# A nanobody on the strands of PilZ

The surface this nanobody covers on the pilus assembly protein PilZ, from Desulfovibrio, is a set of strands with a loop at one side. Aromatic and other nonpolar side chains lie there alongside charged ones and exposed backbone.

Target, possibly one domain of the protein: MNSFEFSIGGEESARRAFRAQVPGLEVWVAEHDAAYSVKDVSATGLAVQTQGKPFKEGQSVHLDMMISKRLFISQLPCKVVRVLASGVVAFDFLELDRRQEARLDKLVLEVQKRSIAKKRTGLEED

Starting nanobody: EVQLVESGGGLVQAGDSLRLSCTASGRTSSIWSMAWFRQAPGKEREFVSVILLFGGRTDYADSVRGRFSISADSAKNTVYLQMNSLKPEDTAVYYCAVSNNPNWRLGRLRSSYDHWGQGTQVTVSS

The two are predicted to dock like this:
């Protein structure tokens, strides 16, 4: 089974649910003329930290994903699914094109692999 | 800590051109915008121009629009101000400033800027 096919099952559901924390990951929102720090990202969505409630639940937006202020994936179509009192905003990805999906999956898988390797070596406390 | 060094000021005649530069050093990875402000004797420090380091978007005070041009070399953390068609009214100390605020709409506000240079004098004689 290739990693891009999702089905209802324990191992495949756990892979899709993995939420990666990527240092320096941000999104630029053209409608706001602003960037937001990404708290975590998965194959299906992402969460950002905001201030001043710039998003409303149900809102559709496009996000430019950046790593260390360099564009990584342009114009990710997203929907706001939750706005928390803490200012955290959760997005689901809408329909991604093939290039967007491949780059996103590669990023998430790379972080997941590093997380598994750290647990095997017991170096998690630093 | 960020340190800013301006250069390029001097004495010129009305109608002349001058190019200012400012280099940021230290903890520069959080800088979103670099800007120029100026202060004439007996006046408040006023906005001149700003550039967003991601994407290169620019803005200008109305008094300099069309005469001044801001640009950046992101690899060197350096911003430039090309000042053309200088007028005696442009006489001031010019200050470089940087902002860690990712909100572009705050780029004209003096209070949005976290670090300031010592300034460089520009004098335009008639």
């Amino acid at each position: 089974m290739n990693s891009f096919e999702f089905s209802i099952g324990g191992e495949e559901s756990a892979r899709r649910a993995f939420r990666a924390q990527v240092p320096g990951l941000e999104v630029w929102v053209a409608e706001h003329d602003a960037a937001y720090s990404v708290k975590d990202v998965s194959a299906t969505g992402l969460a950002v930290q905001t201030q001043g409630k710039p998003f409303k639940e149900g809102q559709s937006v496009h996000l430019d994903m950046m790593i260390s202020k360099r564009l990584f994936i342009s114009q990710l179509p997203c929907k706001v699914v939750r706005v928390l009192a803490s200012g955290v905003v959760a997005f689901d990805f809408l329909e991604l094109d093939r290039r967007q999906e491949a780059r996103l999956d590669k990023l998430v898988l790379e972080v997941q692999k590093r997380s598994i390797a750290k647990k095997r070596t017991g170096l998690e406390e630093d | 800590e960020v340190q800013l060094v301006e250069s390029g000021g001097g004495l010129v005649q009305a109608g002349d051109s001058l190019r200012l530069s400012c280099t940021a050093s230290g903890r520069t990875s959080s800088i979103w915008s670099m800007a120029w402000f100026r202060q004439a004797p007996g006046k408040e420090r006023e906005f001149v121009s700003v550039i967003l380091l991601f994407g290169g978007r620019t803005d200008y005070a109305d008094s300099v629009r069309g005469r001044f041009s801001i640009s950046a070399d992101s690899a060197k953390n350096t911003v430039y101000l090309q000042m053309n068609s200088l007028k005696p009214e442009d006489t001031a100390v010019y200050y470089c400033a940087v902002s860690n605020n990712p909100n572009w709409r705050l780029g004209r506000l003096r209070s949005s800027y976290d670090h300031w240079g010592q300034g460089t004098q520009v004098t335009v004689s008639s």

Numbering runs sequentially along each chain, with no antibody scheme. Every structure and outcome here is computed, and no binding has been measured.

At the start, the binder's Trp32 in CDR1 lies against target Glu26, Trp28, Ala35, Met66 and Lys69. CDR2 also covers target Trp28, while CDR3 runs along target Asp33 to Ala35. Each variant edits the best design so far and is compared with it.

## CDR2 and the patch around target Trp28

What happens with F54W in CDR2 and N100D in CDR3?

Prediction: computed binding goes down sharply. The binder's Phe54 rests on target Trp28 and Met66, while its Asn100 has no steady contact. The variant cannot be placed with confidence, so either the larger ring or the new negative charge could be responsible.

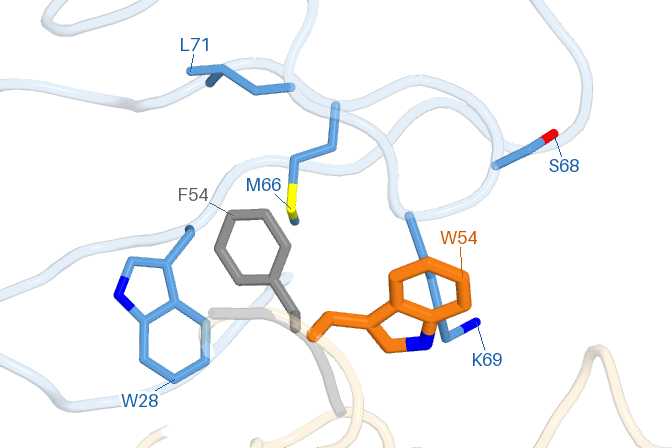
F54W laid onto the earlier design's pose near target Trp28 and Met66, with the old side chain gray, the new one orange and target residues blue. Dashes in these pictures mark polar contacts in a single prediction; the text follows the consensus of the predictions, so the two can differ.

How does the binder fare with F54V alone?

Prediction: a large loss, with no reliable pose. Valine is still hydrophobic, but it is short and branched, and probably cannot span target Trp28 and Met66 as a flat ring does.

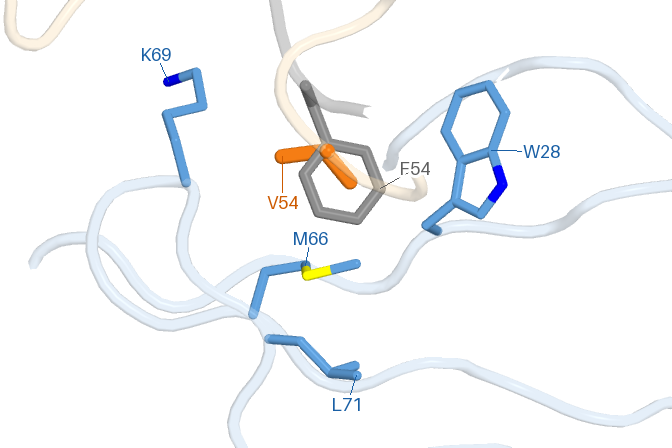
F54V beside target Trp28 and Met66.

What if F54W is paired with I31F in CDR1?

Prediction: the modelled interaction gets stronger, and this becomes the best design so far. The binder's Trp54 keeps target Trp28 and Met66 and adds Asp64, while Phe31 only grazes target Lys69, as isoleucine did. Elsewhere, binder Trp104 gains contact with target Trp28, and binder Ser29 loses its backbone hydrogen bond to target Lys69. The broader ring is a plausible cause, though the edits are not separated. Tryptophan evidently can fit here, which casts suspicion on N100D in the first variant.

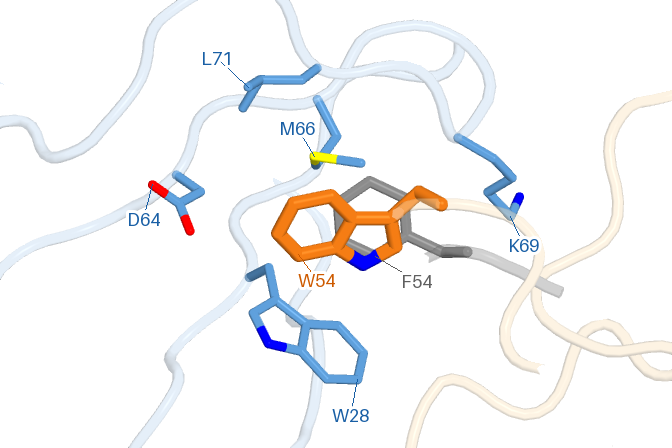
F54W beside target Trp28, Asp64 and Met66.

What comes of W54I together with W104I in CDR3?

Prediction: this is expected to be a much weaker binder, and its placement is uncertain. Both tryptophans lie against target Trp28, and Trp104 also meets target Asp33 through packing and a backbone hydrogen bond. Two isoleucines probably offer too little surface, though the share of each is unknown.

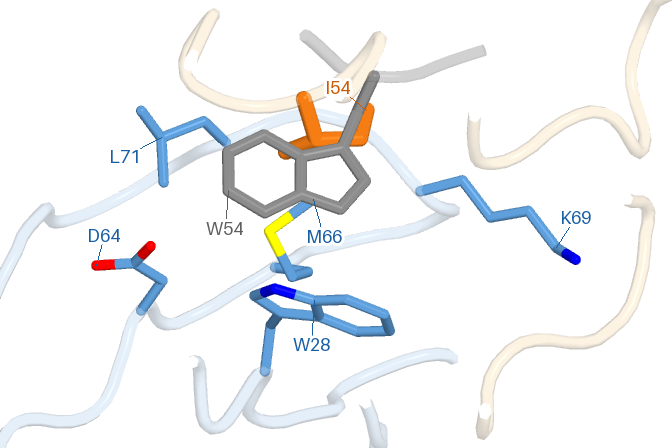
W54I beside target Trp28, Asp64 and Met66.

## CDR3 along the target's strand

What does N103T do?

Prediction: computed binding drops steeply, leaving no dependable pose. The binder's Asn103 rests on target Ala34, a modest contact for such an effect. It sits between Pro102 and Trp104, whose backbones hydrogen-bond to target Ala35 and Asp33, so a different side chain may disturb that stretch.

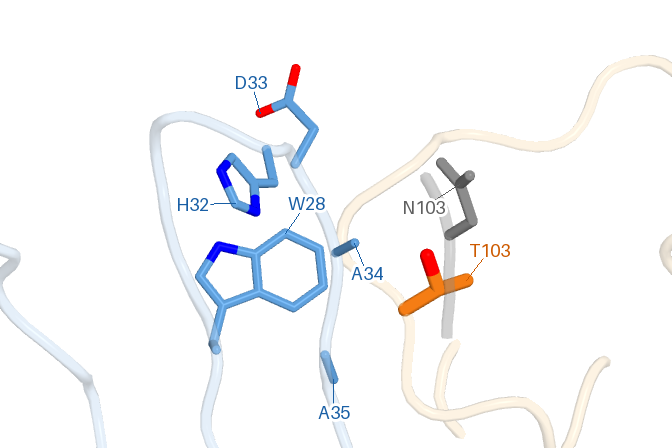
N103T laid onto the earlier design's pose near target Asp33, Ala34 and Ala35.

And R105L, two residues along?

Prediction: a large loss, with the binder's position unresolved. Its Arg105 lies against target Asp33, forms a salt bridge with it and donates a hydrogen bond to the backbone of target Glu31. Leucine can make neither polar interaction, which probably matters on this acidic edge.

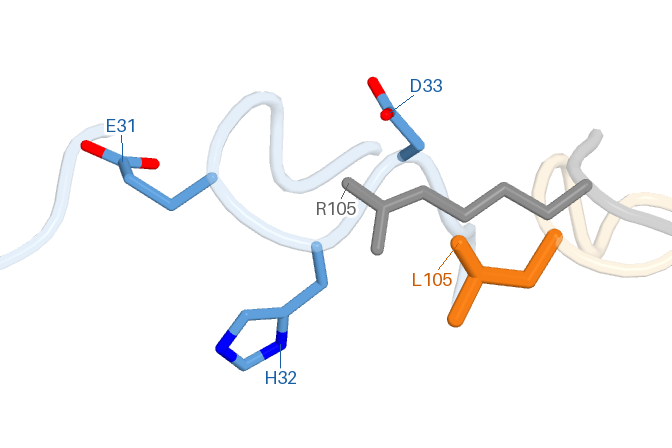
R105L beside target Glu31, His32 and Asp33.

## CDR1 and the loop at target Lys69

How do S30L and F31L work together?

Prediction: the modelled interaction gets much weaker, and no trustworthy pose emerges. The binder's Ser30 touches target Ser68 and Lys69 and hydrogen-bonds to the Ser68 backbone, while Phe31 only brushes Lys69. The pair removes a hydroxyl and a ring, and either could matter.

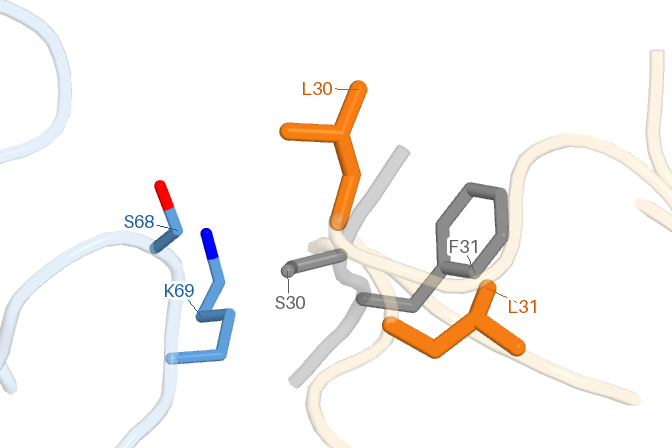
S30L and F31L beside target Ser68 and Lys69.

What about S30T with L52I in CDR2?

Prediction: computed binding falls a long way, with no convincing placement. Threonine keeps a hydroxyl for the target's Ser68 loop, and isoleucine keeps the hydrophobic character that binder Leu52 presents to target Trp28. Both branch close to the backbone, however, so shape may be the difficulty at either site.

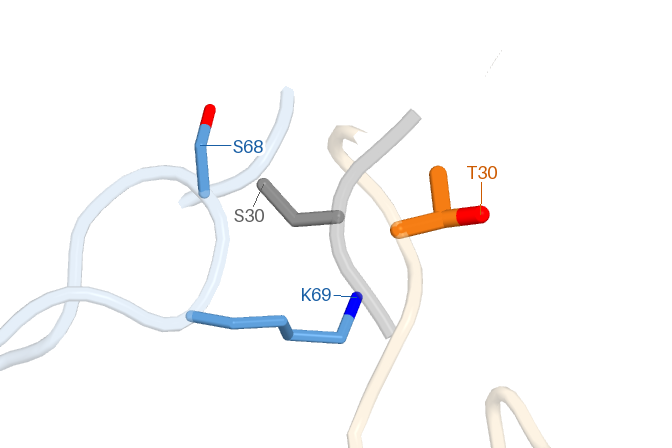
S30T laid onto the earlier design's pose near target Ser68 and Lys69.

Where does F31Y lead when combined with P102L in CDR3?

Prediction: to a large loss and an uncertain pose. The binder's Phe31 has little contact, whereas its Pro102 sits on target Ala35 and pairs with its backbone. Leucine removes proline's restraint and may loosen that pairing, but the tyrosine cannot be cleared of blame.

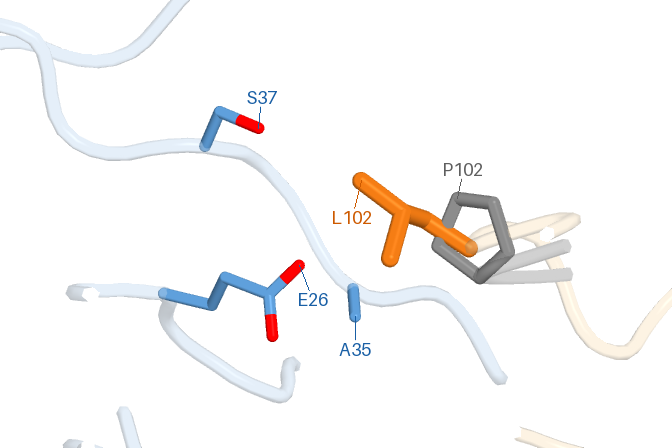
P102L beside target Glu26, Ala35 and Ser37.

## The basic side chains facing target Asp33

What is the effect of R57K in CDR2?

Prediction: a gain, and the edit is carried forward. The binder's Lys57 forms a salt bridge with target Asp33, just as arginine did. Its smaller charged tip may fit more easily, but the contacts do not explain the difference.

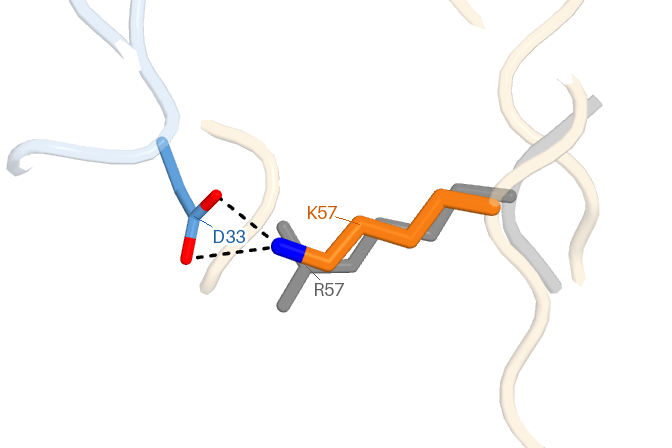
R57K beside target Asp33.

What does the same exchange, R105K, do in CDR3?

Prediction: computed binding goes down. The binder's Lys105 only skims target His32 and Asp33, giving up arginine's salt bridge and its hydrogen bond to the target Glu31 backbone. Charge alone seems insufficient here, perhaps because arginine's broad tip can serve several partners at once.

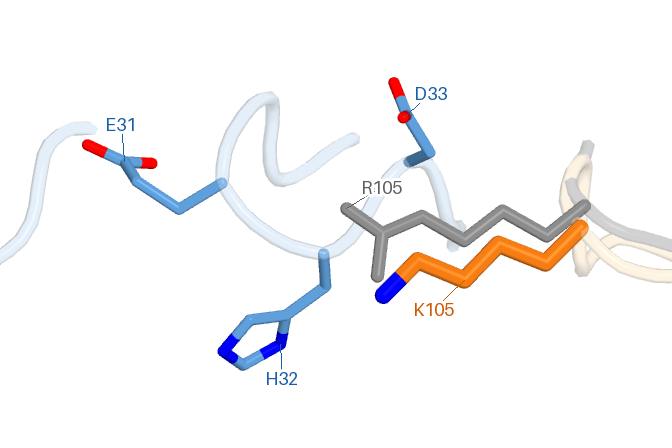
R105K beside target Glu31, His32 and Asp33.

## The aromatic patch and its surroundings

What follows from S30Y in CDR1?

Prediction: computed binding stays about the same, and the edit is not kept. In the best design so far, binder Ser30 rests only on target Lys69, and tyrosine adds Ser68. There is apparently room for bulk, so size at this position is an unlikely explanation for the result with S30L and F31L.

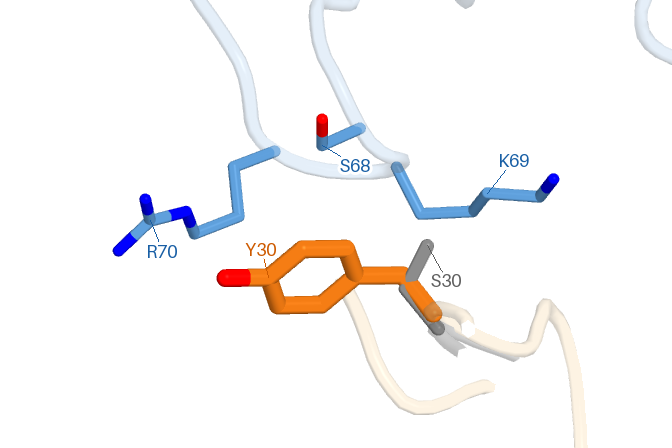
S30Y beside target Ser68, Lys69 and Arg70.

How does W54F fare alongside P102V?

Prediction: this should be a far weaker binder, with no settled pose. The edits shrink the ring covering target Trp28, Asp64 and Met66 and remove the proline on target Ala35. Both variants lacking Pro102 do badly, but each carries a second edit.

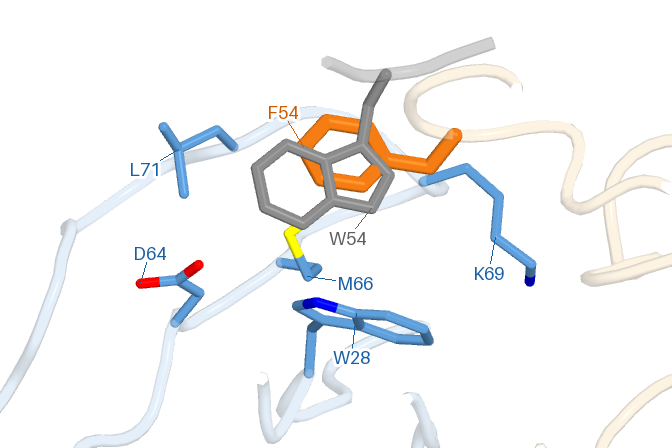
W54F beside target Trp28, Asp64 and Met66.

What happens with N103W in CDR3?

Prediction: a large loss, and the complex cannot be modelled confidently. The binder's Asn103 now makes only glancing contact with target His32, Asp33 and Ala34. Since both threonine and tryptophan do poorly, asparagine's role may be to shape the binder's own loop.

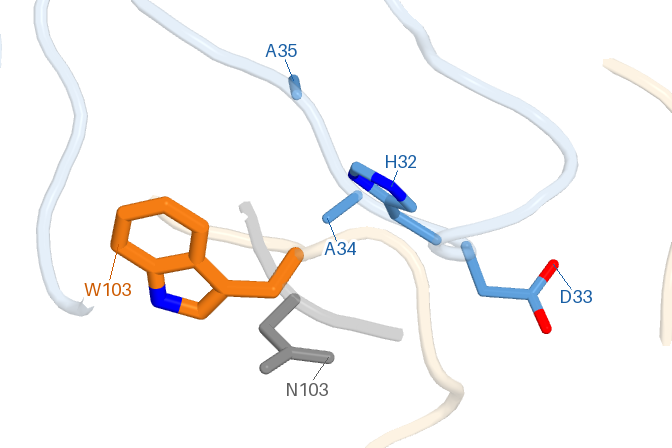
N103W laid onto the earlier design's pose near target His32, Asp33 and Ala34.

What about W54R with W104N?

Prediction: the modelled interaction weakens greatly, without a reliable pose. Two rings that flank target Trp28 give way to polar side chains. Arginine could in principle pair with target Asp64, but the result suggests that polar groups are a poor substitute for this much aromatic surface.

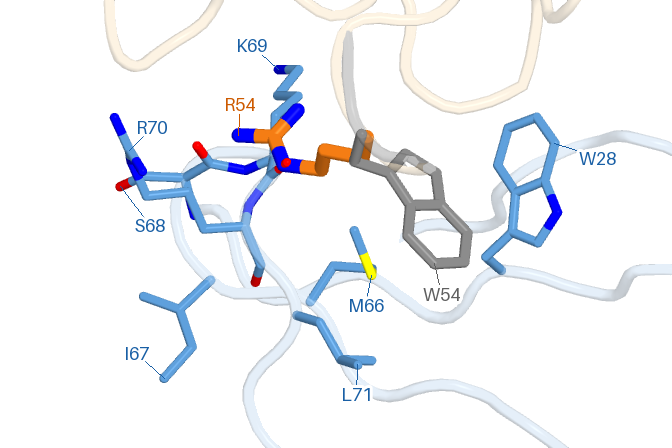
W54R laid onto the earlier design's pose near target Trp28, Met66 and Leu71.

What does G55K do in CDR2?

Prediction: computed binding goes up, making this the best design so far. The binder's Gly55 has no steady contact, and lysine just reaches target Trp28. Binder Ser30 gains a backbone hydrogen bond to target Lys69, while binder Arg105 loses its salt bridge to target Asp33. Added positive charge may suit this acidic surface, or the loop may settle differently; the faint new contact explains little.

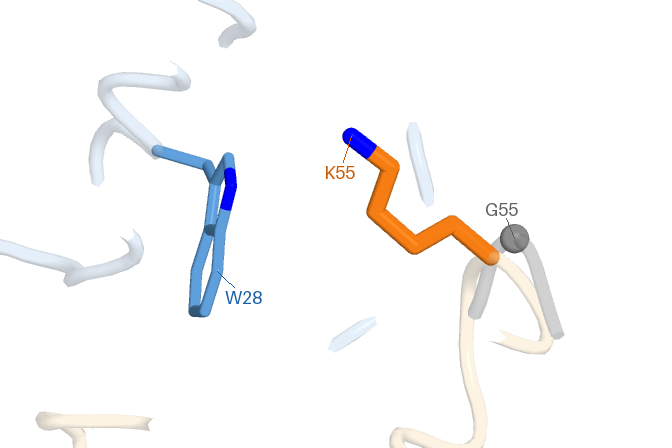
G55K beside target Trp28.

What if W54F and K57R restore two starting residues?

Prediction: a large loss. The binder's Trp54 by now covers target Trp28, Asp64, Met66 and Leu71, while phenylalanine holds only Trp28 and Met66. Arg57 keeps the salt bridge to target Asp33. Binder Ser30 loses its hydrogen bond, although Asn103 regains target Ala34 and Arg105 regains its packing and salt bridge with target Asp33. The smaller ring probably contributes, but arginine at position 57 has already proved less favorable in the model, so the cost may be shared.

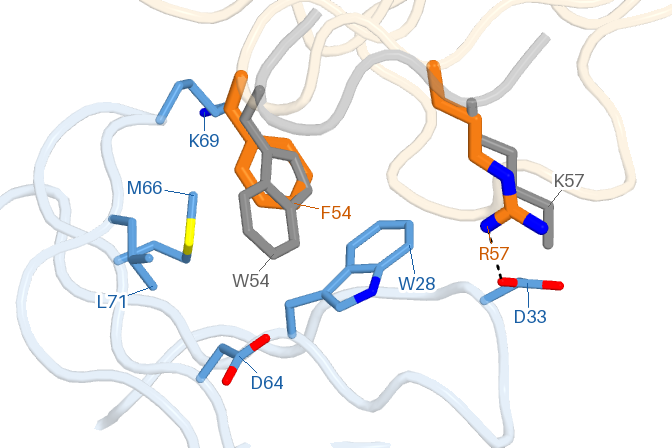
W54F and K57R beside target Trp28, Asp33, Asp64, Met66 and Leu71.

How does the binder respond to L109I in CDR3?

Prediction: it is expected to be a weaker binder. Neither side chain touches the target steadily. Yet binder Trp32 loses target Met66, Trp54 loses target Asp64, and Ser30 loses its bond to target Lys69, while Asn103 gains target Ala34. Binder Leu109 may help support the loops from within.

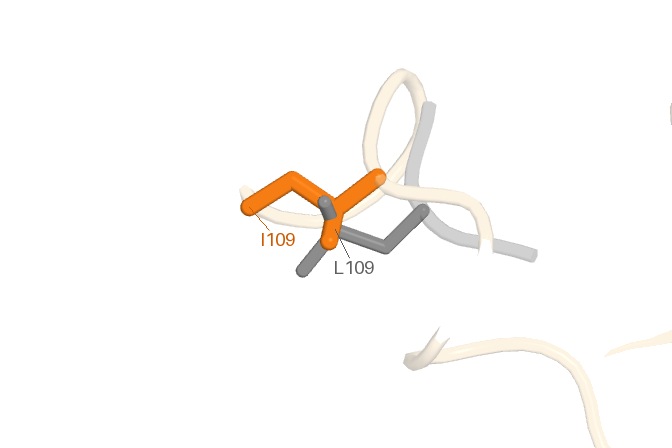
L109I, with no target residue close enough to be drawn.

## What the target wants

The best design overall carries I31F, F54W, G55K and R57K. Its predicted binding is far stronger than the start's, with moderate confidence in the modelled interface.

Final nanobody: EVQLVESGGGLVQAGDSLRLSCTASGRTSSFWSMAWFRQAPGKEREFVSVILLWKGKTDYADSVRGRFSISADSAKNTVYLQMNSLKPEDTAVYYCAVSNNPNWRLGRLRSSYDHWGQGTQVTVSS

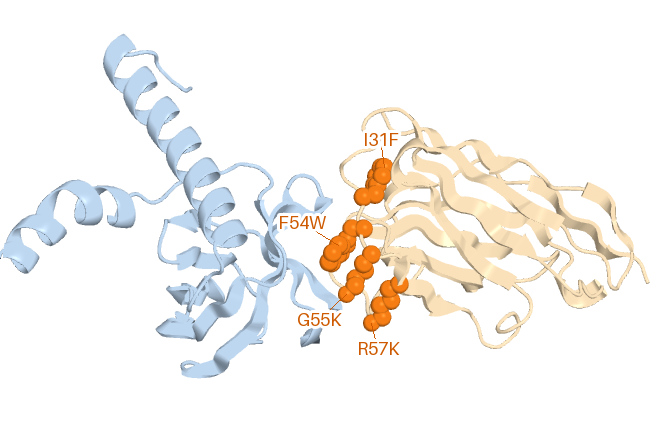
The final complex, with the target pale blue, the binder pale orange and the side chains that differ from the start as orange spheres.

The predictions favor broad hydrophobic cover around target Trp28 and Met66, supplied by binder Trp32, Leu52, Trp54 and Trp104. Position 54 does best with a large aromatic ring, in designs that also carry Phe31. They favor keeping the binder's Pro102, Asn103 and Trp104, the stretch that pairs with the target's backbone at Asp33 and Ala35.

Among the binder's charged residues, they favor lysine at 57 for the salt bridge to target Asp33, and lysine over glycine at 55. Arginine is preferred to lysine or leucine at 105, even though its salt bridge is absent from the final model. Binder position 30, by target Lys69, tolerates serine or tyrosine.

The predictions argue against trading the binder's rings at 54 and 104 for small or polar side chains, and against assuming that a similar residue is a safe one. Even Asn103 and Leu109, with little or no target contact, are best left in place.